The target was a Rib/alpha-like domain-containing protein from Staphylococcus simulans.

Target sequence: MKYDPKAGEITKHFGEKATPDEVKSKVTVPGYPENSQPYTVTVDEAKIPDGQTPGEVEVPATVTYPDKTTDVVNVKVTTGPKDSDTYEPTTGEIKKHTVHLQLKKK

Starting nanobody, numbered sequentially along the chain: QVQLVESGGGLVRTGGSLRLSCAASGSILSSYIMKWYRQAPGLQREWIATIYPGVQRDYASSVEGRFTGSRENEETVYLYLNNLEPEDTAVYYCEVFDPDNGRSYWGQGTQVTVSS

Predicted starting complex, target first:
């Protein structure tokens, strides 16, 4: 039976960096037997975004099975916008697009 | 808040086995990452096992093949120690990490002593 690993997503505030353990925790292998020898997951910490650049980054995670074959999945890690880019001090105005997007995300 | 208490340590002869428990005062959600560490006298604390959601497990090379971590339920995590050697003598600690909130919870440790 061929396994098809799945990757979840991670969302961080600006300035926050995910750990390798957090990235690994988002990788699952549906249908993998609980009583079998487990697969392992490896992640290059250097590829995890440092939290200083808003946006999405795909972080590759390698699943290695007991027979030494591998699969690669990408965990999407999103860094949120800076607070200064979300709200601007203006004379009584609200930036509708920025405020609207924040409200919809909550 | 989650408070953790380790237990199951004790004195065992070389080649023996023990089961350590990490009991929580609150729920250990299936999304939490659970880890085991040990600290031998005069040494730095050493990571030995990580129990991820699902079946994913990582072990330090010094214990791989001999130690097995598992989740029992939402309140208890086990570490099975087999084929123990005197070098395994240490205080064993569990850590539970909530990856969504970035919070860690630690126990106070349980002593394992392996006699020759």
């Amino acid at each position: 039976m061929k396994y098809d690993p799945k990757a979840g997503e991670i969302t961080k505030h600006f300035g926050e960096k995910a750990t390798p353990d957090e990235v690994k925790s988002k990788v699952t292998v549906p249908g993998y037997p609980e009583n079998s020898q487990p697969y392992t997951v490896t992640v290059d910490e250097a590829k995890i975004p440092d939290g200083q650049t808003p946006g999405e980054v795909e972080v590759p995670a390698t699943v290695t099975y007991p027979d030494k074959t591998t699969d690669v999945v990408n965990v999407k890690v999103t860094t949120g916008p800076k607070d200064s880019d979300t709200y601007e001090p203006t004379t009584g105005e609200i930036k509708k697009h920025t405020v609207h997007l924040q409200l919809k995300k909550k | 808040q989650v408070q953790l208490v380790e237990s199951g340590g004790g004195l065992v002869r070389t080649g023996g086995s023990l089961r350590l428990s990490c009991a929580a005062s609150g729920s250990i959600l299936s999304s939490y990452i659970m880890k085991w560490y040990r600290q031998a006298p005069g040494l730095q604390r050493e990571w030995i096992a990580t129990i991820y959601p699902g079946v994913q497990r990582d072990y330090a090379s010094s214990v791989e093949g001999r130690f097995t971590g598992s989740r029992e339920n939402e309140e208890t995590v086990y570490l099975y120690l087999n084929n123990l050697e005197p070098e395994d003598t240490a205080v064993y600690y569990c850590e539970v990490f909530d990856p969504d909130n970035g919070r860690s919870y630690w126990g106070q440790g349980t002593q394992v002593t392996v006699s020759s």

Every structure and outcome here was a computed prediction, and none came from an experiment.

## Mutant 1: R57D

With the starting nanobody as our template, the design to beat, R57D ranked lower. The binder's Arg57, in CDR2, had only grazed the target's Tyr39 and Thr40, and the mutant could not be placed on the target reliably. Reversing the charge may have mattered, but such faint contacts did not explain the result.

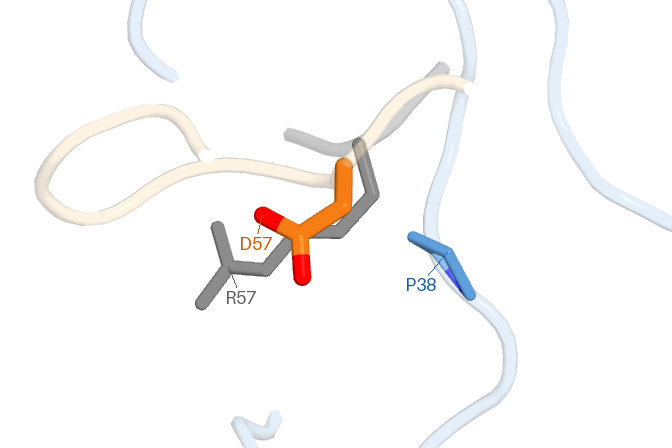
R57D laid onto the template's pose near target Pro38, with the old side chain gray, the new one orange and the target blue. Here and below, any dashes link polar atoms that lie close in one sampled model; only those that persist from model to model count as bonds in the text.

## Mutant 2: Y52N and P99T

Together, Y52N and P99T came out behind in the prediction. Tyr52 in CDR2 had lain against Asp21, Lys24 and Ser25 on a target helix, hydrogen bonding to Asp21. Pro99 in CDR3 had just brushed the target's Lys12, Glu22 and Ser25. The mutant's pose was uncertain, and either mutation could have been responsible.

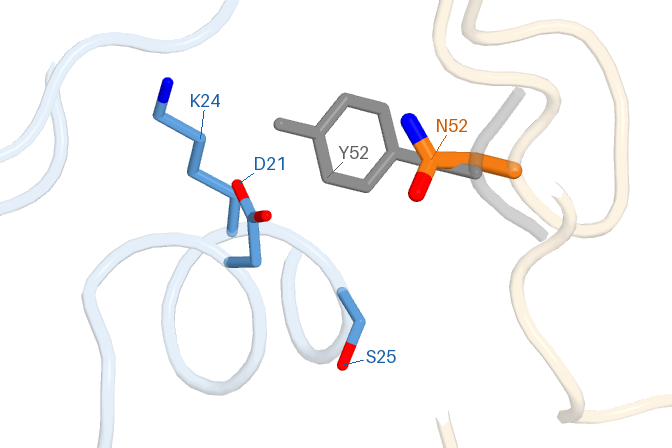
Y52N laid onto the template's pose beside target Asp21, Lys24 and Ser25.

## Mutant 3: Y52T

A single mutation, Y52T, also ranked lower. Threonine kept a hydroxyl, but on a side chain probably too short to cover the target helix as the tyrosine ring had. No dependable pose emerged.

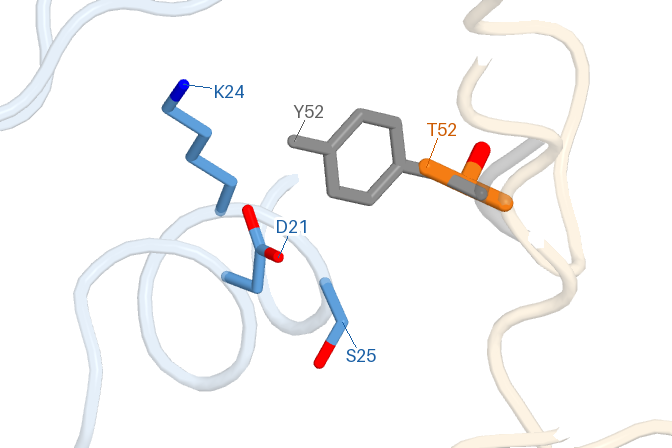
Y52T superimposed on the template's pose, with target Asp21, Lys24 and Ser25.

## Mutant 4: V55L

V55L fell behind the template. Val55, in CDR2, had nestled against a second patch of the target, made of Tyr32, Glu34 and Tyr39. Leucine is similarly hydrophobic but longer, so crowding was a plausible cause, although the mutant's placement was too uncertain to show it.

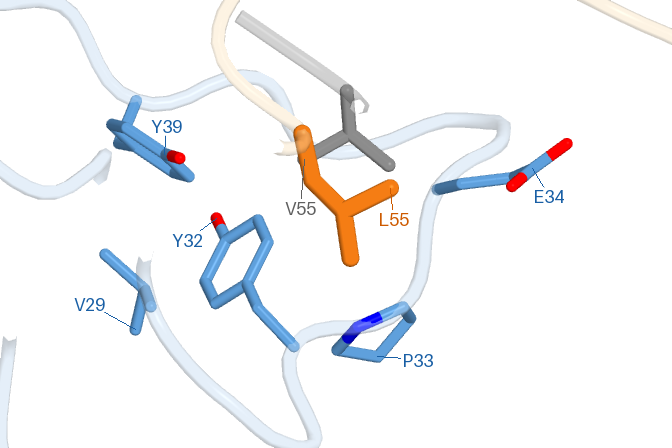
V55L near target Tyr32, Glu34 and Tyr39.

## Mutant 5: Y52I

The prediction put Y52I below the template. Isoleucine offered a hydrophobic side chain without tyrosine's flat ring or hydroxyl, and the binder had no convincing position on the target. Hydrophobicity alone apparently did not suffice against Asp21, Lys24 and Ser25.

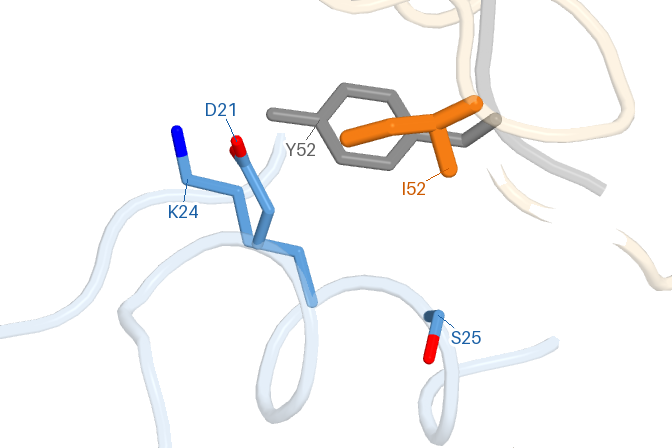
Y52I beside target Asp21, Lys24 and Ser25.

## Mutant 6: P99I and D100N

The CDR3 pair P99I and D100N ranked about level with the template, which we kept. Pro99 had made only glancing contacts, while Asp100 had formed a salt bridge with the target's Lys26, something neutral asparagine cannot do. With no trustworthy pose for the mutant, the tie said little about either position.

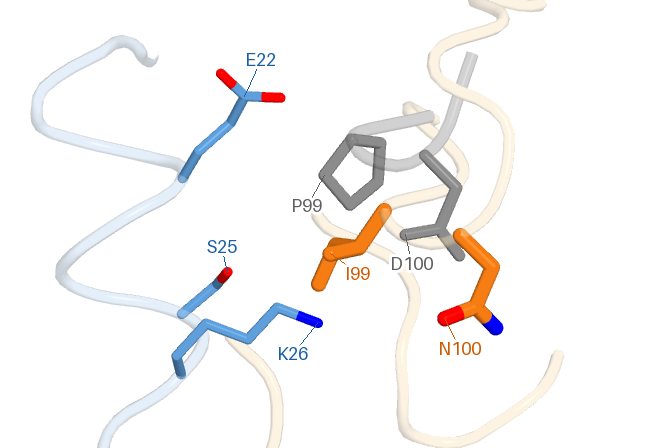
P99I and D100N near target Glu22, Ser25 and Lys26.

## Mutant 7: Y52W

Y52W ranked lower. Tryptophan kept the position aromatic, yet the prediction did not settle on a pose. Its larger double ring may have fitted poorly where tyrosine had rested on the target helix.

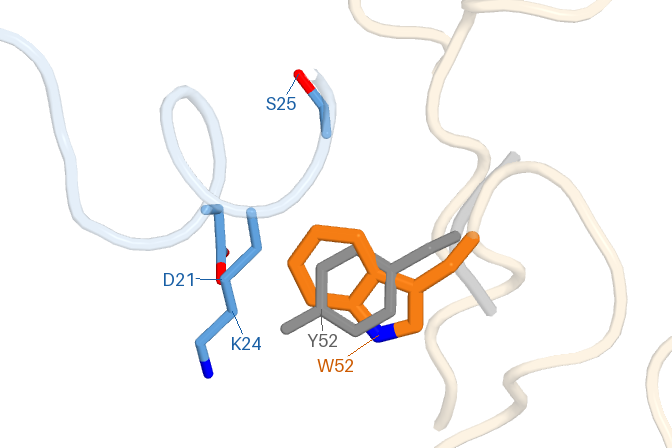
Y52W beside target Asp21, Lys24 and Ser25.

## Mutant 8: Y52F and D58Y

Combining Y52F with D58Y left the mutant behind in the prediction. Phenylalanine removed the hydroxyl that had bonded to the target's Asp21, and tyrosine at 58, also in CDR2, removed the charge that had paired with the target's Lys24. The pose was unreliable, and the two effects could not be separated.

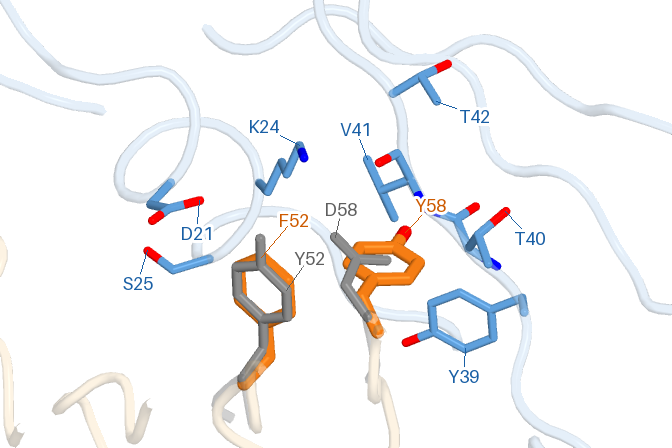
Y52F and D58Y laid onto the template's pose near target Asp21, Lys24, Ser25 and Tyr39 through Thr42.

## Mutant 9: Y52F and F97H

Y52F with F97H came out far ahead and became the template. Phe52 still covered the target's Asp21, Lys24 and Ser25, though without the hydrogen bond. In CDR3, Phe97 had simply rested against the target's Glu22; His97 kept that contact and added a hydrogen bond. The binder's Pro99 also settled against Glu22.

Histidine can offer a carboxylate both a ring and a donor, which made it a plausible contributor. Neither mutation was tried alone, however, so the credit belonged to the pair.

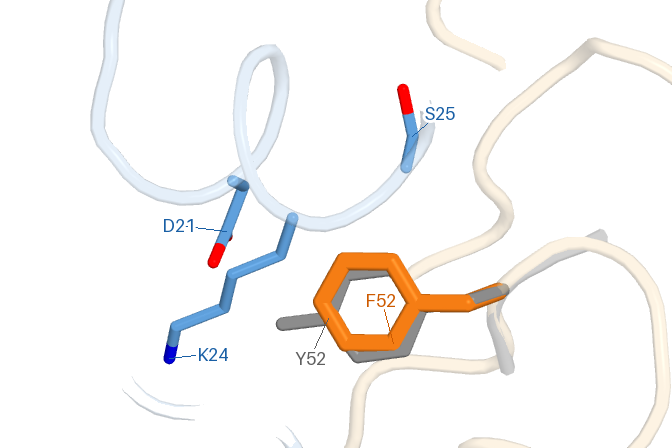
Y52F against target Asp21, Lys24 and Ser25.

## Mutant 10: I28S

I28S left the ranking essentially unchanged and was not carried forward. Neither isoleucine nor serine at this CDR1 position touched the target consistently, in keeping with a site outside the interface.

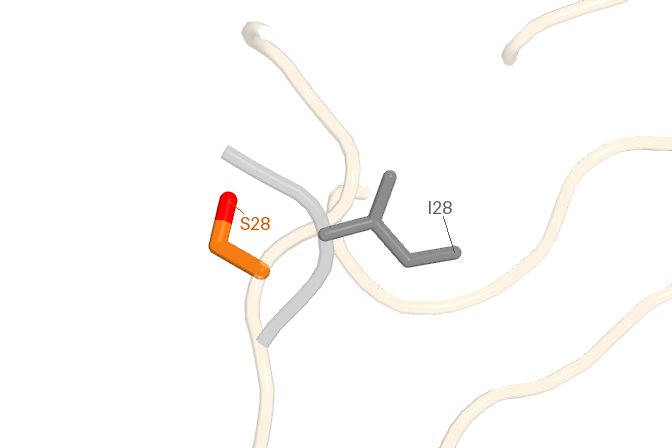
I28S with the old binder laid onto the new pose, and no target residue close enough to be drawn.

## Mutant 11: H97N

The H97N mutant ranked lower. His97 had both packed and hydrogen bonded with the target's Glu22, whereas Asn97 hardly reached it. A new contact between the binder's Pro99 and the target's Ser25 did not compensate. Asparagine can donate hydrogen bonds too, so histidine's reach and shape probably mattered.

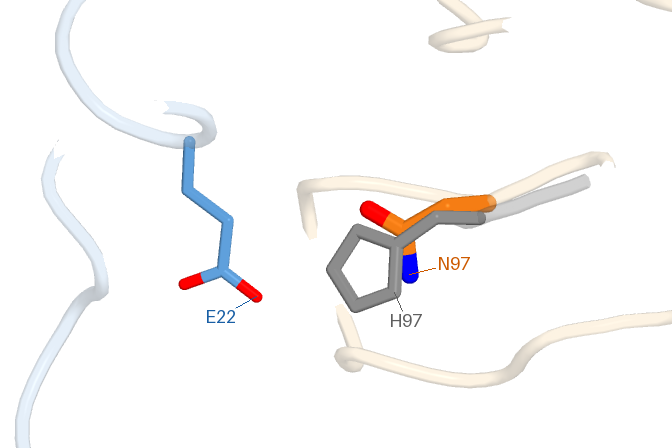
H97N beside target Glu22.

## Mutant 12: Q56N

Q56N came out ahead, and we carried it forward. In the template, Gln56 of CDR2 had packed only against the target's Val41. Asn56 lay along Tyr39, Thr40 and Val41 on that strand. The same amide on a side chain one carbon shorter seemed to fit the strand more closely.

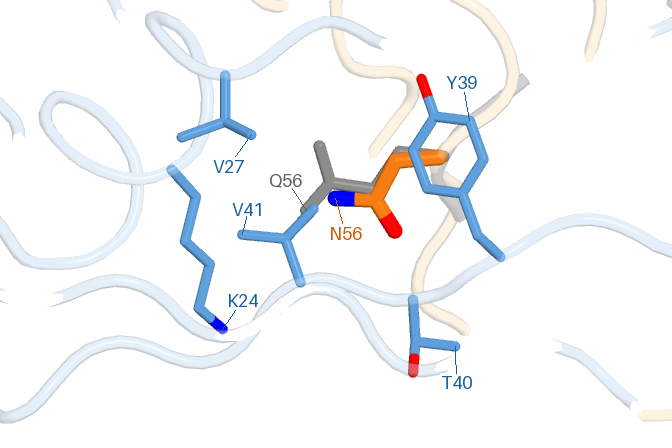
Q56N near target Tyr39, Thr40 and Val41.

## Mutant 13: V55S and D100S

With V55S and D100S, the mutant ranked far lower. Ser55 kept the target's Tyr32 and Tyr39 and bonded to Tyr39 through its own backbone, but lost valine's contacts with Glu34 and Pro38. Ser100 traded the salt bridge to the target's Lys26 for a backbone hydrogen bond to Lys12.

Elsewhere, the binder's Arg57 picked up Pro38, but His97 and CDR1's Ile33 both lost touch with Glu22. The losses spanned both target patches, and neither mutation could be blamed alone.

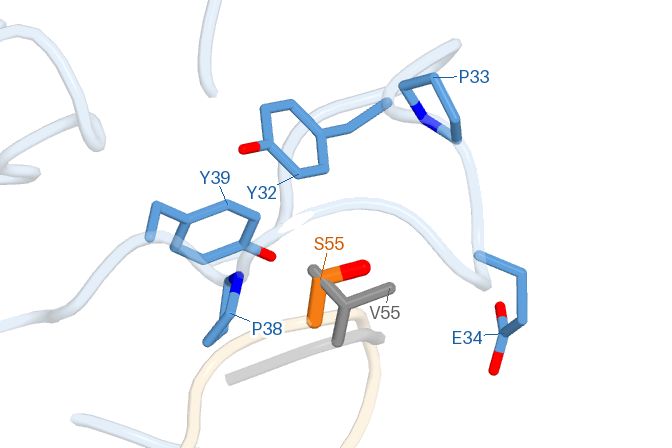
V55S near target Tyr32, Glu34, Pro38 and Tyr39.

## Mutant 14: I33H and P53F

I33H and P53F together came out far behind. Ile33 had packed against the target's Asp21, Glu22 and Ser25, and Pro53 in CDR2 against Ser25. The mutant had no credible pose. Two bulky rings may have crowded the helix, and losing proline may have reshaped CDR2, but neither idea was tested separately.

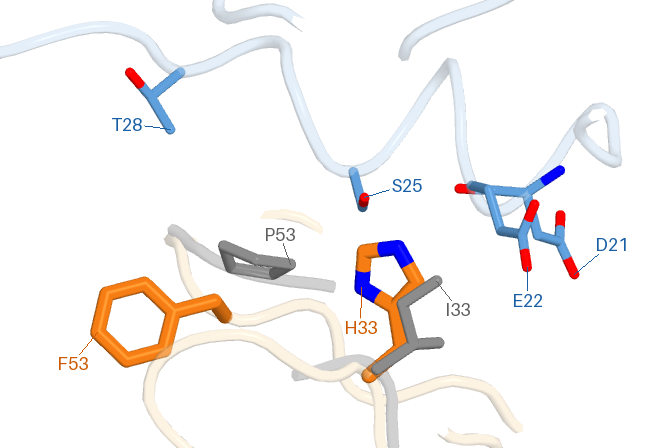
P53F and I33H laid onto the template's pose near target Asp21, Glu22, Ser25 and Thr28.

## Mutant 15: V55A

V55A ranked higher and took over as the template. Ala55 gave up valine's contact with the target's Pro38 but kept Tyr32, Glu34 and Tyr39, and its backbone hydrogen bonded to Tyr39. The binder's Arg57 now lay against Pro38 and bonded to the backbone of Glu34, while framework Arg71 used its own backbone to bond to the target's Asn35.

The smaller side chain probably let this side of the binder sit closer. The gain came even though the salt bridge from binder Asp58 to target Lys24 disappeared.

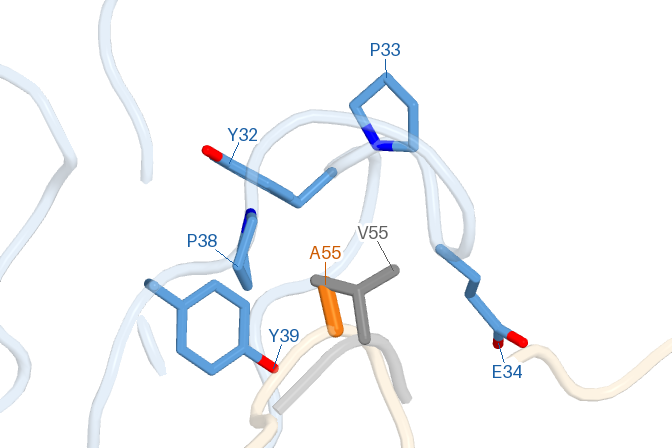
V55A among target Tyr32, Glu34, Pro38 and Tyr39.

## Mutant 16: P99T

On its own, P99T came out behind. The template's Pro99 had packed against the target's Glu22 and made a backbone hydrogen bond to Lys12. Thr99 kept the packing but exchanged that bond for one to Lys26. Proline's rigidity may have held CDR3 in a shape that suited the target.

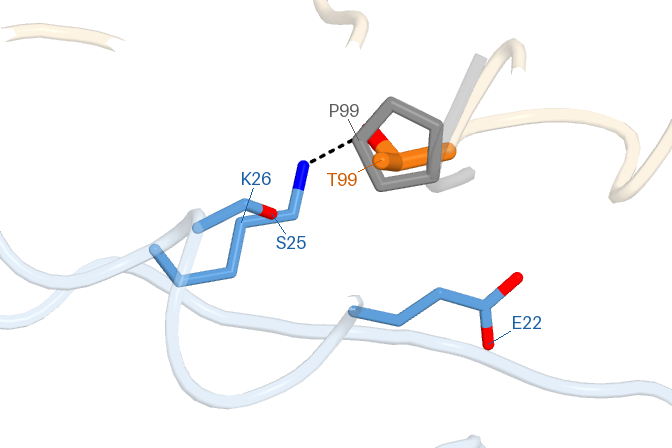
P99T near target Glu22, Ser25 and Lys26.

## Mutant 17: P99M

P99M ranked far below the template. Met99 touched the target's Glu22 and Ser25, but the backbone bond to Lys12 was gone, as was neighbouring Asp100's salt bridge to Lys26. A long, flexible side chain probably disturbed the loop at a cost that its extra packing could not repay.

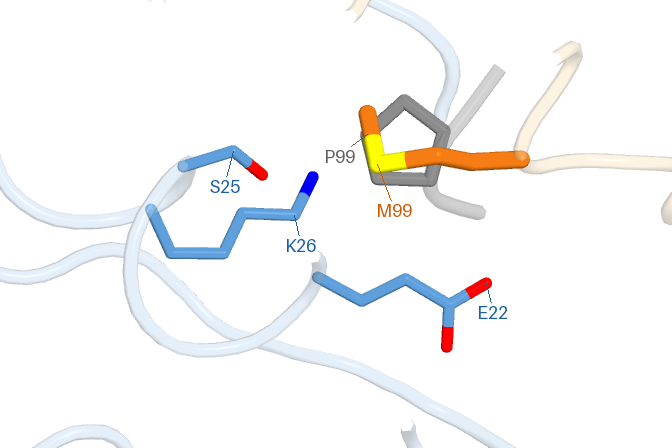
P99M near target Glu22, Ser25 and Lys26.

## Mutant 18: A55S

The prediction placed A55S lower. Ser55 retained the target's Tyr32 and Tyr39, including the backbone bond, but lost Glu34. The hydrogen bonds from binder Arg57 to Glu34 and from binder Arg71 to Asn35 went too. Serine is nearly as small as alanine, so the patch appeared to favor a side chain that was nonpolar as well as small.

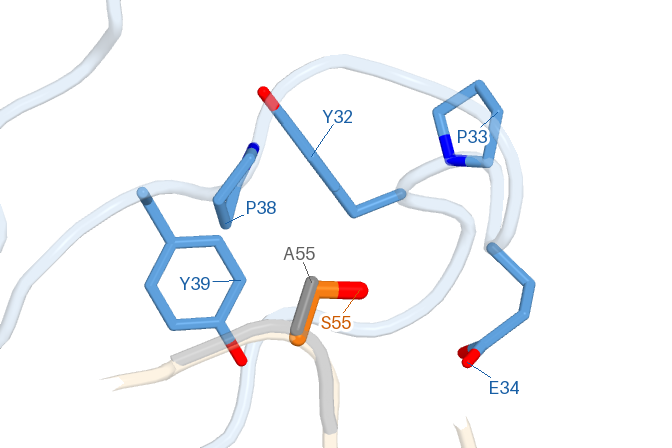
A55S among target Tyr32, Glu34, Pro38 and Tyr39.

## Mutant 19: R57Y and H97D

R57Y with H97D came out far behind in the prediction. The mutations replaced Arg57, which had engaged the target's Pro38 and the backbone of Glu34, and His97, which had bonded to Glu22. Aspartate might have repelled that glutamate, but with two changes and no reliable pose, the cause stayed open.

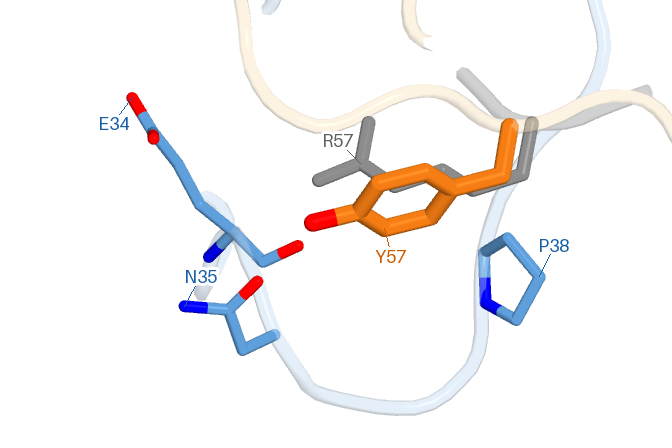
R57Y laid onto the template's pose near target Glu34, Asn35 and Pro38.

## The design and its target

The best design overall was mutant 15, carrying Y52F, V55A, Q56N and F97H. It ranked far higher than the starting nanobody, and its interface was predicted with confidence.

Its sequence: QVQLVESGGGLVRTGGSLRLSCAASGSILSSYIMKWYRQAPGLQREWIATIFPGANRDYASSVEGRFTGSRENEETVYLYLNNLEPEDTAVYYCEVHDPDNGRSYWGQGTQVTVSS

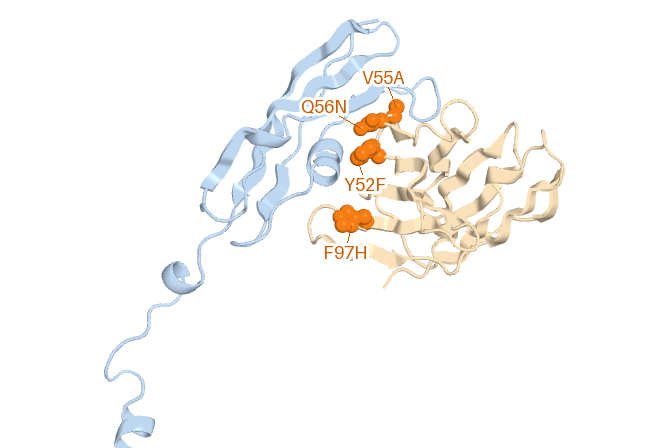
The final complex, with the target pale blue, the binder pale orange and the side chains that differ from the start as orange spheres.

The predictions favored a binder that spanned two patches. On the target helix, binder Ile33, Pro53 and Phe52 supplied the packing around Ser25, while binder Lys35 paired with Asp21 and binder Asp100 with Lys26. Position 52 appeared to want a single six-membered ring, with tyrosine's hydroxyl dispensable alongside His97. The target's Glu22 was best served by that histidine, a ring able to hydrogen bond, with Pro99 packing nearby and its backbone reaching the target's Lys12.

On the target's loop and strand from Tyr32 to Val41, the predictions favored compact side chains and hydrogen bonds involving backbone. That meant small, nonpolar Ala55 against Tyr32, Glu34 and Tyr39, and the short amide of Asn56 along the strand, where it bonded to Val41's backbone in the final model. Binder Arg57 and Arg71 secured the target loop at Glu34 and Asn35.

The predictions argued against threonine, isoleucine or tryptophan at binder position 52, leucine or serine at 55, aspartate at 57, asparagine at 97, and threonine or methionine at 99. With evidence only from paired mutations, they also suggested caution about bulky rings at 33 and 53 and about placing an acid opposite the target's Glu22.